# Antibody Fv designs against a RelE/ParE family toxin

The target is a type II toxin-antitoxin system RelE/ParE family toxin from unclassified Alphaproteobacteria, possibly a single domain of it.

Target sequence: MTSVRWTHSARRDYRNVLEWLNDRNPTAATRTADRIDDRLALLARMPQMGRSGRVEGTRELVISRTRYLVVYRFEETTDQILIVRLLHGAQRWPPG

Starting Fv, with heavy chain (HC) and light chain (LC) each numbered sequentially: VH: QVQLVQSGAEVKKPGSSVKVSCKTSGGSIGLYYLNWVRQAPGQGPEWMGRVRLHNGNTNYAQKFQGRITITADKSTSTAYMELSSLTSEDTAIYYCARQSRLTAPFALDYWGQGTLVTVSS VL: QSVLTQPPSASGTPGQRVTISCSGSSSNIGSGDVNWYQHLPGTAPKLLMSSDDDRPSGVPARFSGSKSGTSASLAISGLRSEDEADYYCASAEYRTNDGVFGGGTKLTVL

In silico complex, binder last:
């Protein structure tokens, strides 16, 4: 099973999303956290399931039944996934 | 504001079981795991398992598979850890501890006061 | 045996800098974060450092952490008598997220 790591930016994205949801609807926050975590567990078994990303060297995974998208890198030589960002569907990517 | 309150000390005979409770208050139960960690005299802490309070899903350390059961009562925000087939080597202080889903893996930010379980003949 | 290796004891005099080491493997420290706990007997353990070098609110700035490869270090500068405690490092096994701990270091302030 491929290992999954998070950048500091991605951890901050995850926190910001869930805190925002939790302030408005704690049940939705919990459901969204479960959906993200479950999808990433699948990604660990199938690291190339995401589409080729808009940024070179990245892949993108839609989190089903949410408006969120995970941007990640897969390093085949070390069998590692690096989660780079967690984006809401309305966010611009890449910046600029 | 976050508190974890555990049940009191227990004295048990070899071969019996113990069930320790951990009641949580404060925070959103969906955004953290509750972990069980024990520490025997003269030993380092040992992770036993965790539960998601909102749905009861568990992970157990391999060493305790077959002897441990962790359950959750969402309505009372309480988790229970039951350890069966006790031996004297299970004598330890048992802690519950909160792990936020929003921070680094295995960062246990709040701990219960501990429950001493003594196993003796 | 503890999964992570720490020296069983450390000591220093007030005002000194003391470091406490923690050794793991590629499956835990080498692939993830390291957290540190301070434990005063008779009290609950306290999260002292998270994510290798993040200091939780209320923890004095004289505590710092670092990580390199499969090893981590907790440093205490300006040592005070109240720092006398047990210190534990912790991490998670990467594939399972099982928690793993060091055996602890008893810090004595002379």
């Amino acid at each position: 099973m491929t290992s999954v790591r998070w950048t500091h930016s991605a951890r901050r994205d995850y926190r910001n999303v869930l805190e925002w949801l939790n302030d408005r609807n704690p049940t939705a926050a919990t459901r969204t956290a479960d959906r993200i975590d479950d999808r990433l567990a699948l990604l660990a078994r199938m690291p190339q399931m995401g589409r080729s990303g808009r940024v070179e060297g990245t892949r993108e995974l839609v989190i089903s039944r949410t408006r969120y998208l995970v941007v990640y890198r897969f390093e085949e030589t070390t069998d590692q996934i690096l989660i780079v960002r967690l984006l809401h569907g309305a966010q611009r990517w890449p910046p600029g | 504001q976050v508190q974890l309150v555990q049940s009191g000390a227990e004295v048990k005979k070899p071969g019996s079981s113990v069930k320790v409770s951990c009641k949580t208050s404060g925070g959103s139960i969906g955004l953290y795991y509750l972990n069980w960690v024990r520490q025997a005299p003269g030993q380092g802490p040992e992770w036993m398992g965790r539960v998601r309070l909102h749905n009861g899903n568990t992970n157990y350390a391999q060493k305790f598979q077959g002897r441990i059961t962790i359950t959750a009562d969402k309505s009372t925000s309480t988790a229970y850890m039951e350890l069966s087939s006790l031996t004297s080597e299970d004598t330890a202080i048992y802690y519950c501890a909160r792990q936020s889903r929003l921070t680094a893996p295995f960062a246990l930010d709040y701990w219960g006061q501990g429950t001493l379980v003594t196993v003796s003949s | 045996q503890s999964v992570l290796t720490q020296p069983p004891s450390a000591s220093g005099t007030p005002g000194q800098r003391v470091t406490i080491s923690c050794s793991g493997s590629s499956s835990n420290i080498g692939s993830g974060d390291v957290n540190w706990y301070q434990h005063l007997p008779g009290t609950a353990p306290k999260l002292l450092m998270s994510s290798d070098d993040d200091r939780p609110s209320g923890v004095p700035a004289r505590f710092s952490g670092s990580k390199s490869g499969t090893s981590a270090s907790l440093a205490i500068s300006g040592l005070r008598s109240e720092d006398e405690a047990d210190y534990y490092c912790a991490s998670a096994e990467y594939r399972t997220n099982d928690g793993v701990f060091g055996g602890g270091t008893k810090l004595t302030v002379l």

All structures and binding effects described here are computed, not measured.

## 1. LC Ser31 to Ala

LC Ser31, in CDR-L1, hydrogen bonds through its backbone to target Arg5, a strand residue. With Ala here, predicted binding is about the same as for the starting design, which remains the reference. Ala31 only grazes target Ser3, Arg5 and Gln80. The hydrogen bond disappears at no clear cost, suggesting that it contributes little.

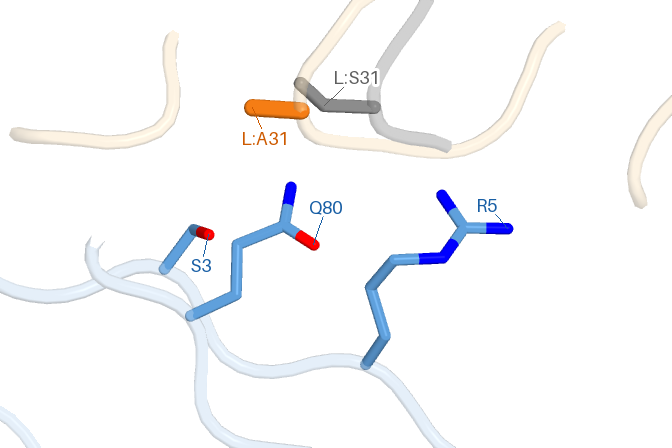
LC Ser31 to Ala, with the old side chain in gray, the new one in orange and target Ser3, Arg5 and Gln80 in blue. The close-ups each come from a single predicted structure, whose polar contacts are dashed; a bond that most other predictions lack is treated as absent in the text.

## 2. HC Leu31 to Asn

HC Leu31, in CDR-H1, rests against Asn22 on a target helix. Mutating it to Asn gives a far poorer predicted binder, and the reference stays. The complex cannot be modelled with confidence, so the new contacts are unknown. Asn is close to Leu in size but polar, which suggests that this site needs a hydrophobic side chain.

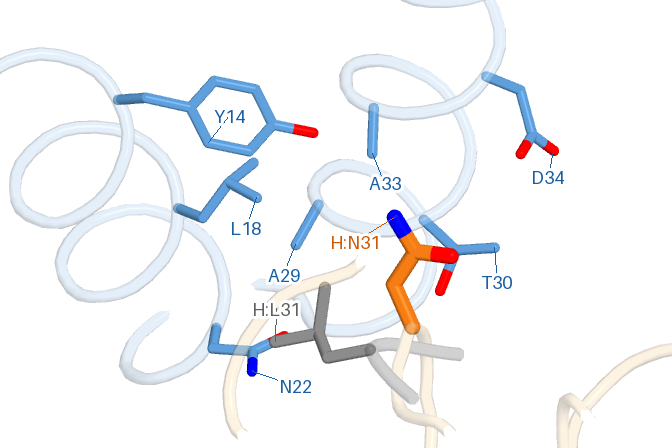
HC Leu31 to Asn, with target Tyr14, Leu18, Asn22, Ala29, Thr30, Ala33 and Asp34.

## 3. HC Gly30 to Asp, HC Leu102 to Phe, LC Arg95 to Lys

HC Gly30 (CDR-H1) scarcely reaches target Thr30, while HC Leu102 (CDR-H3) lies across target Tyr14, Arg15, Leu18 and Glu19. LC Arg95 (CDR-L3) packs against target Met1 and hydrogen bonds to its backbone. Together, the mutations to Asp, Phe and Lys are predicted to diminish binding sharply, and none is kept. No reliable pose emerges, and the loss cannot be assigned to any one mutation.

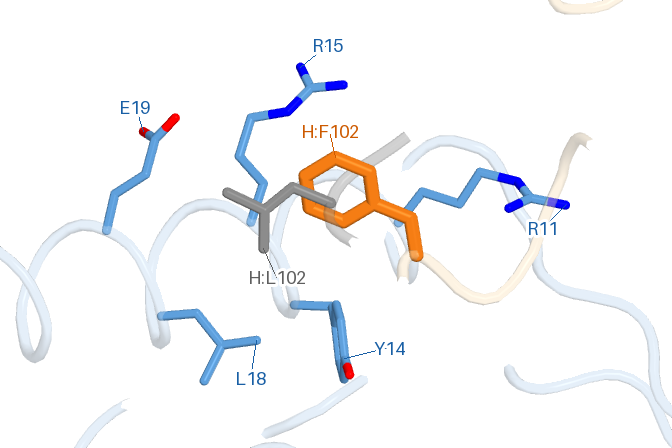
HC Leu102 to Phe, laid onto the earlier design's pose, with target Arg11, Tyr14, Arg15, Leu18 and Glu19.

## 4. LC Tyr94 to Trp

LC Tyr94, in CDR-L3, sits against Ser3 on a target strand. Changing it to Trp leaves predicted binding essentially level, so the reference stands. The larger ring packs against target Met1 and Thr2 instead, and HC Leu102 loses contact with target Tyr14. The extra aromatic surface seems to relocate contacts without adding much.

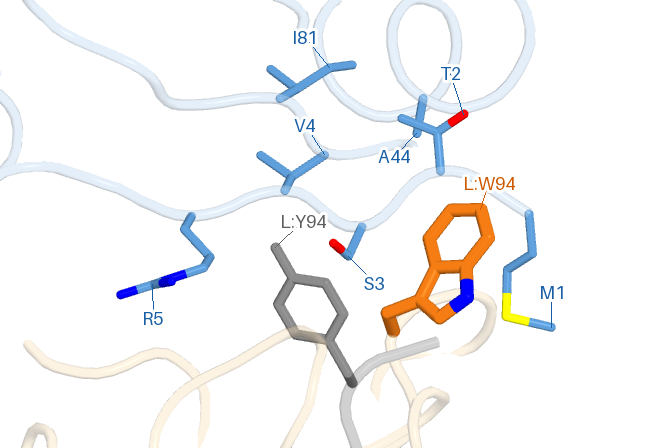
LC Tyr94 to Trp, with target Met1, Thr2, Ser3, Val4, Arg5, Ala44 and Ile81.

## 5. HC Gly30 to His

This design puts His alone at HC Gly30, which only brushes Thr30 on a target helix. The modelled interface deteriorates severely, and the mutation is dropped. There is no trustworthy pose to explain why. Since Gly makes so little contact, the problem probably comes from what His introduces, perhaps a poorly accommodated polar ring or a change in loop shape.

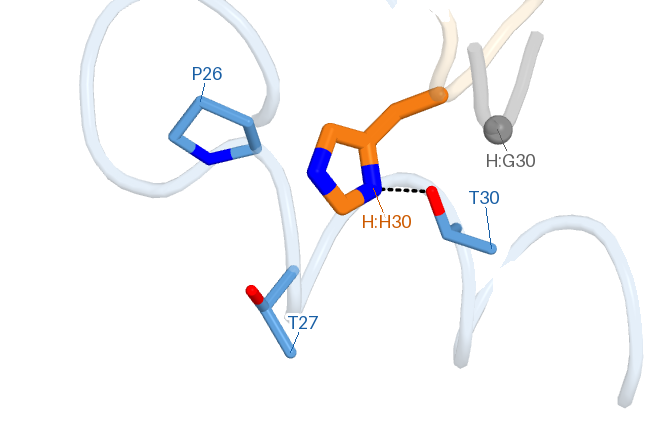
HC Gly30 to His, with target Pro26, Thr27 and Thr30.

## 6. LC Gly30 to Asp

LC Gly30, in CDR-L1, makes marginal contact with target Arg5. With Asp in its place, predicted binding hardly moves and the reference is retained. Asp30 finds no lasting partner on the target, and HC Leu102 again loses target Tyr14. An acid could in principle pair with Arg5, but this one appears too far away.

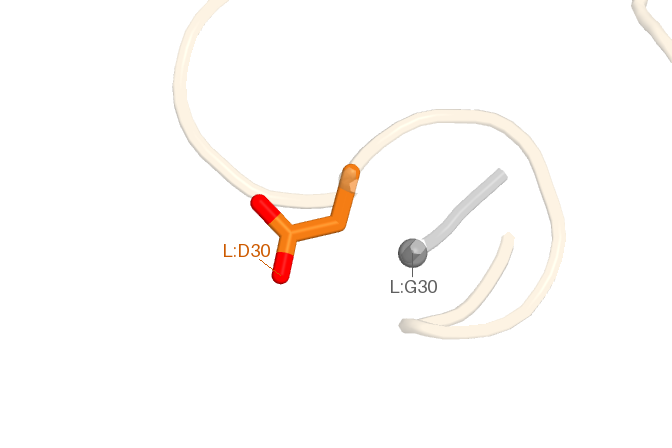
LC Gly30 to Asp, with no target residue close enough to be drawn.

## 7. HC Ala104 to Gln

HC Ala104, in CDR-H3, lightly touches Arg11 on a target helix. The Gln design is a comparable predicted binder and is not carried forward. Gln104 also just skims Arg11, while the contact between HC Leu102 and target Tyr14 is lost. The longer polar side chain apparently finds nothing to engage.

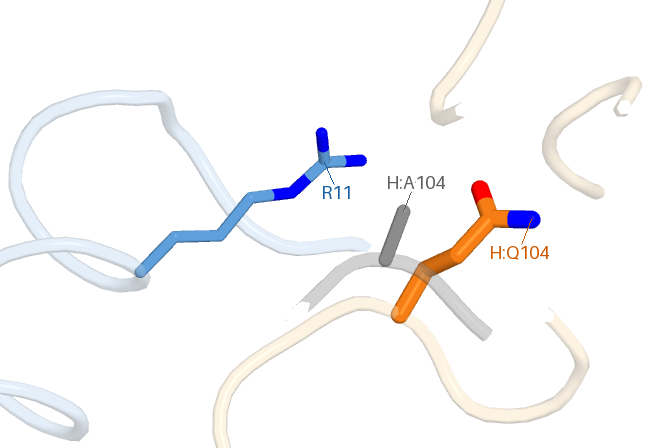
HC Ala104 to Gln, with target Arg11.

## 8. LC Tyr94 to Asp

LC Tyr94, which packs against target Ser3, now changes to Asp. Predicted binding is stronger, and this design becomes the reference. Asp94 still lies against Ser3 and forms no new salt bridge, so the contacts do not explain the gain. Longer-range attraction to nearby target Arg5 is one possibility, consistent with uncharged Trp making no difference here.

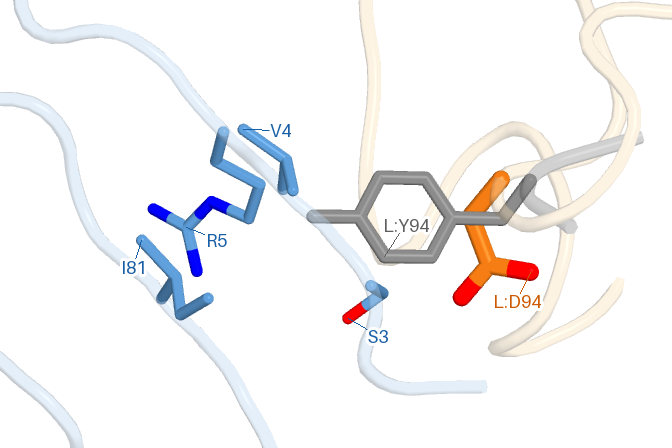
LC Tyr94 to Asp, with target Ser3, Val4, Arg5 and Ile81.

## 9. HC Ala104 to Ser

HC Ala104, at the fringe of target Arg11, is mutated to Ser. The modelled interface is neither clearly better nor worse, and the reference keeps Ala. Ser104 has no persistent target contact. Taken with the Gln result, this suggests a tolerant, peripheral position.

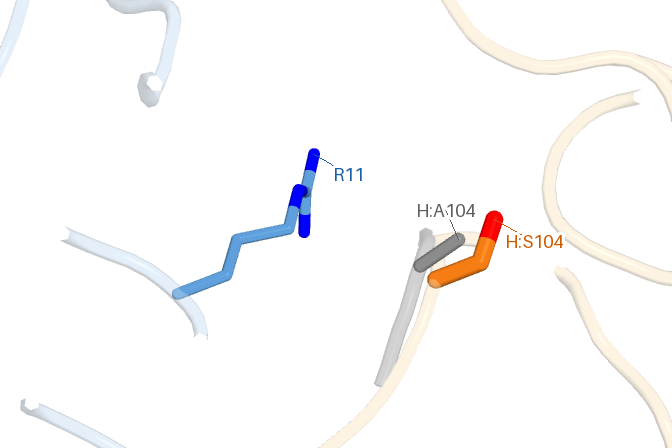
HC Ala104 to Ser, with target Arg11.

## 10. HC Pro105 to Leu

HC Pro105, in CDR-H3, packs against target Arg11. Leu here leaves predicted binding about unchanged and is not adopted.

Leu105 keeps the Arg11 contact while its surroundings adjust. HC Leu31 gains target Ala29, HC Ala104 gains target Trp6, and HC Arg101 makes a backbone hydrogen bond to target Tyr14, which HC Leu102 no longer packs against. These shifts may offset one another, and either nonpolar side chain seems adequate beside Arg11.

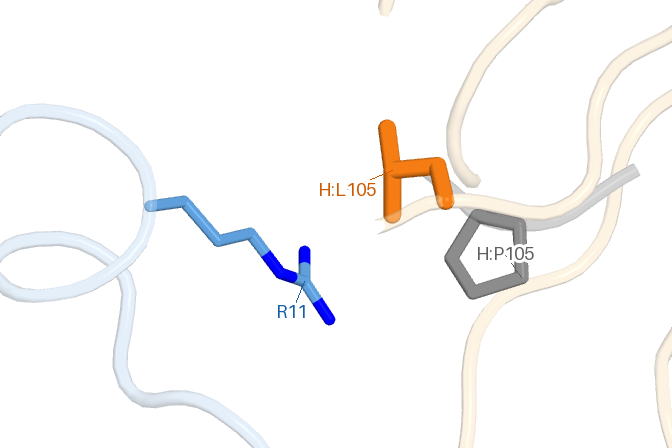
HC Pro105 to Leu, with target Arg11.

## 11. HC Leu102 to Trp

In the current reference, HC Leu102 contacts Tyr14, Leu18 and Glu19 along a target helix. Replacing it with Trp is predicted to boost binding, making this the new reference, with LC Asp94 retained.

Trp102 packs against target Tyr14, Arg15 and Leu18, and HC Leu31 gains target Leu18 and Ala29. The broad indole probably suits this surface of aromatic and aliphatic groups, including the stem of Arg15. The failed combination containing Phe102 does not rule out aromatics here, since it carried other mutations.

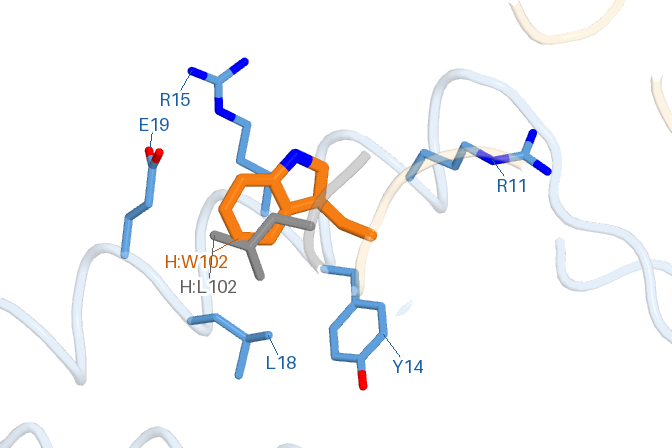
HC Leu102 to Trp, with target Arg11, Tyr14, Arg15, Leu18 and Glu19.

## 12. HC Gly30 to Tyr, HC Thr103 to Leu, HC Ala104 to Ser

HC Gly30 has only glancing contact with target Thr30, as do HC Thr103 and Ala104 in CDR-H3 with target Arg11. With Tyr, Leu and Ser at these positions, the modelled interface improves, and all three enter the reference.

Tyr30 packs against target Pro26, Thr27 and Thr30 and makes a backbone hydrogen bond to Thr30. Leu103 and Ser104 still only graze Arg11. Elsewhere, HC Arg52 gains a hydrogen bond to target Thr30, and HC Leu31 gains target Glu19 but loses Ala29. HC Trp102 loses target Leu18. LC Asp53 forms a salt bridge with target Arg5, and LC Lys67 no longer sits close to that like charge.

The contacts make Tyr30 a plausible contributor, but no design isolates it. His fared badly here in the starting design, so simply adding a ring is unlikely to be the explanation.

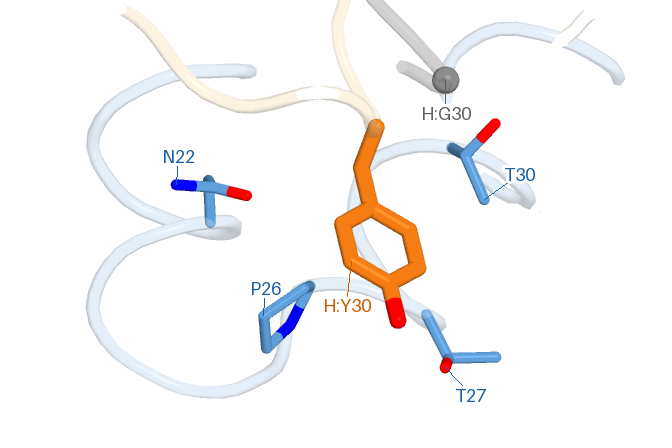
HC Gly30 to Tyr, with target Asn22, Pro26, Thr27 and Thr30.

## 13. LC Ser51 to Gly

LC Ser51, in CDR-L2, makes a backbone hydrogen bond to target Arg5. Predicted binding is much the same with Gly, so the reference keeps Ser. Gly51 holds no consistent contact with the target. The bond seems dispensable, perhaps because neighbouring LC aspartates also engage Arg5.

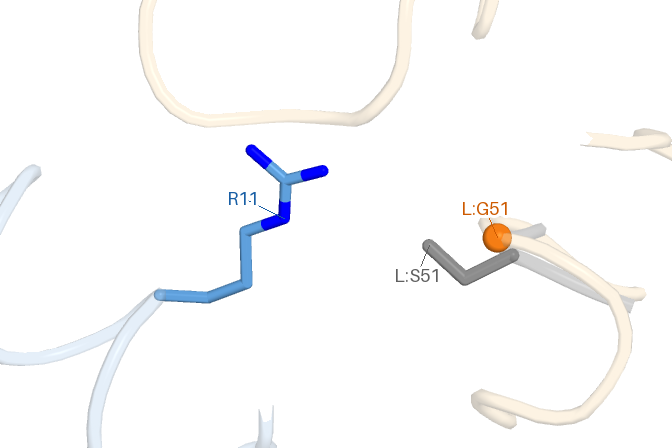
LC Ser51 to Gly, with target Arg11.

## 14. HC Tyr30 to Leu, LC Ser51 to Glu, LC Asp54 to Pro

HC Tyr30 covers target Pro26, Thr27 and Thr30. In CDR-L2, LC Ser51 bonds to target Arg5, and LC Asp54 packs against and hydrogen bonds to target His8. With Leu, Glu and Pro respectively, predicted binding is much weaker, and the reference is unchanged.

The pose shifts. Leu30 contacts only Thr30, Glu51 makes a backbone hydrogen bond to His8, and Pro54 loses steady contact. HC Leu31 loses target Glu19, and the hydrogen bonds from HC Arg52 to target Thr30 and from the HC Trp102 backbone to target Arg11 disappear. HC His54 gains a hydrogen bond to target Asp34, but LC Lys67 is back near Arg5. Reduced packing in CDR-H1 and disruption of CDR-L2 could both contribute.

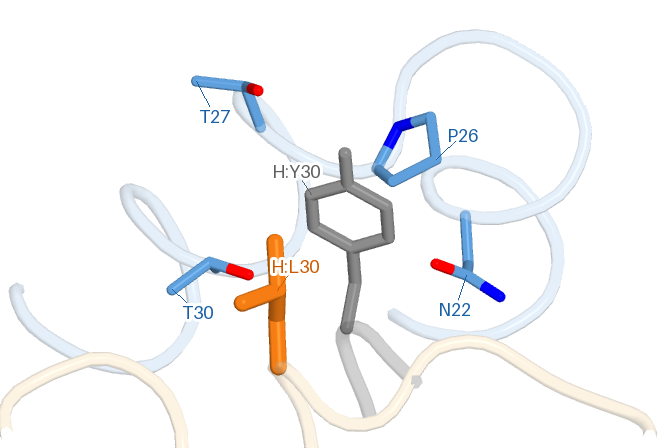
HC Tyr30 to Leu, with target Asn22, Pro26, Thr27 and Thr30.

## 15. HC Ser28 to Asp, HC Leu31 to Met, HC Arg101 to Phe

In CDR-H1, HC Ser28 hydrogen bonds to target Asn22, and HC Leu31 packs against target Leu18, Glu19 and Asn22. HC Arg101, in CDR-H3, lies on target Ala33 and forms salt bridges with Asp34 and Asp37. Mutating them to Asp, Met and Phe yields a far poorer predicted binder, which is not kept. No dependable pose is found. Phe cannot replace the salt bridges, making it a likely cause, though the other mutations may also matter.

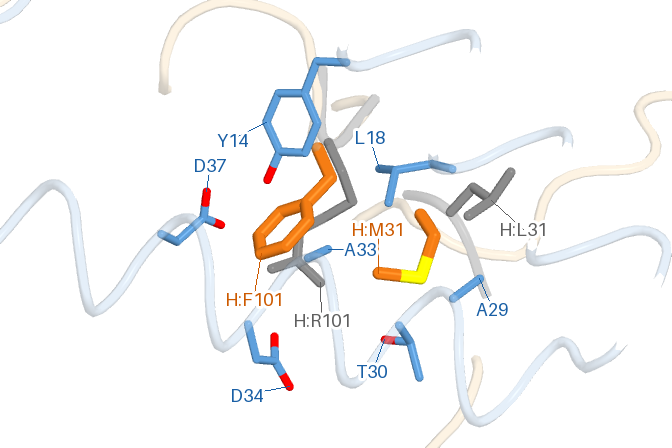
HC Arg101 to Phe and HC Leu31 to Met, laid onto the earlier design's pose, with target Tyr14, Leu18, Ala29, Thr30, Ala33, Asp34 and Asp37.

## What the predictions favor

Design 12 is the best overall, with a confidently modelled interface and far stronger predicted binding than the start. It carries HC Tyr30, Trp102, Leu103 and Ser104, plus LC Asp94.

Final sequence: VH: QVQLVQSGAEVKKPGSSVKVSCKTSGGSIYLYYLNWVRQAPGQGPEWMGRVRLHNGNTNYAQKFQGRITITADKSTSTAYMELSSLTSEDTAIYYCARQSRWLSPFALDYWGQGTLVTVSS VL: QSVLTQPPSASGTPGQRVTISCSGSSSNIGSGDVNWYQHLPGTAPKLLMSSDDDRPSGVPARFSGSKSGTSASLAISGLRSEDEADYYCASAEDRTNDGVFGGGTKLTVL

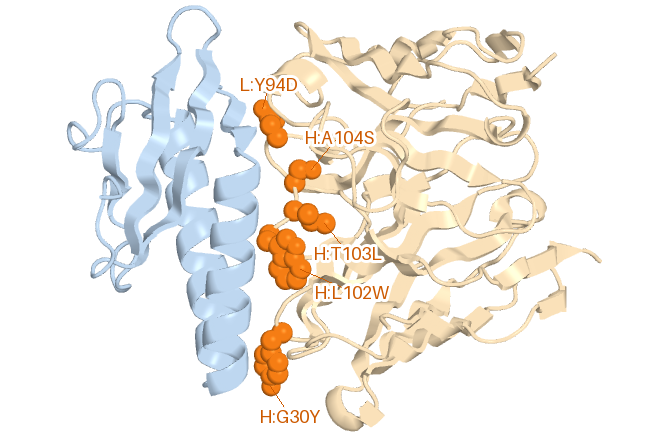
The final complex, with the target in pale blue, the binder in pale orange and side chains that differ from the start as orange spheres.

On the target's helices, the predictions favor hydrophobic packing: HC Trp102 against Tyr14 and Arg15, and HC Leu31 against Leu18, Glu19 and Asn22, with HC Ser28 hydrogen bonding to Asn22. HC Tyr30 covers target Pro26, Thr27 and Thr30, although its benefit is seen only in combination.

The best model also matches charges. HC Arg52 and Arg101 meet the target's acidic Asp34 and Asp37 patch. On the acidic light chain side, LC Asp33 pairs with target Arg11, LC Asp52 and Asp53 with target Arg5, and LC Asp54 hydrogen bonds to target His8. Asp is also favored over Tyr at LC 94, despite having no firm contact in the final model.

HC 104 and 105 and LC 30, 31 and 51 tolerate the single mutations tried but gain nothing from them. The predictions argue most directly against Asn at HC 31 and His at HC 30. Removing HC Arg101, replacing HC Tyr30 or putting Pro at LC 54 also looks risky, though that evidence comes only from combined mutations.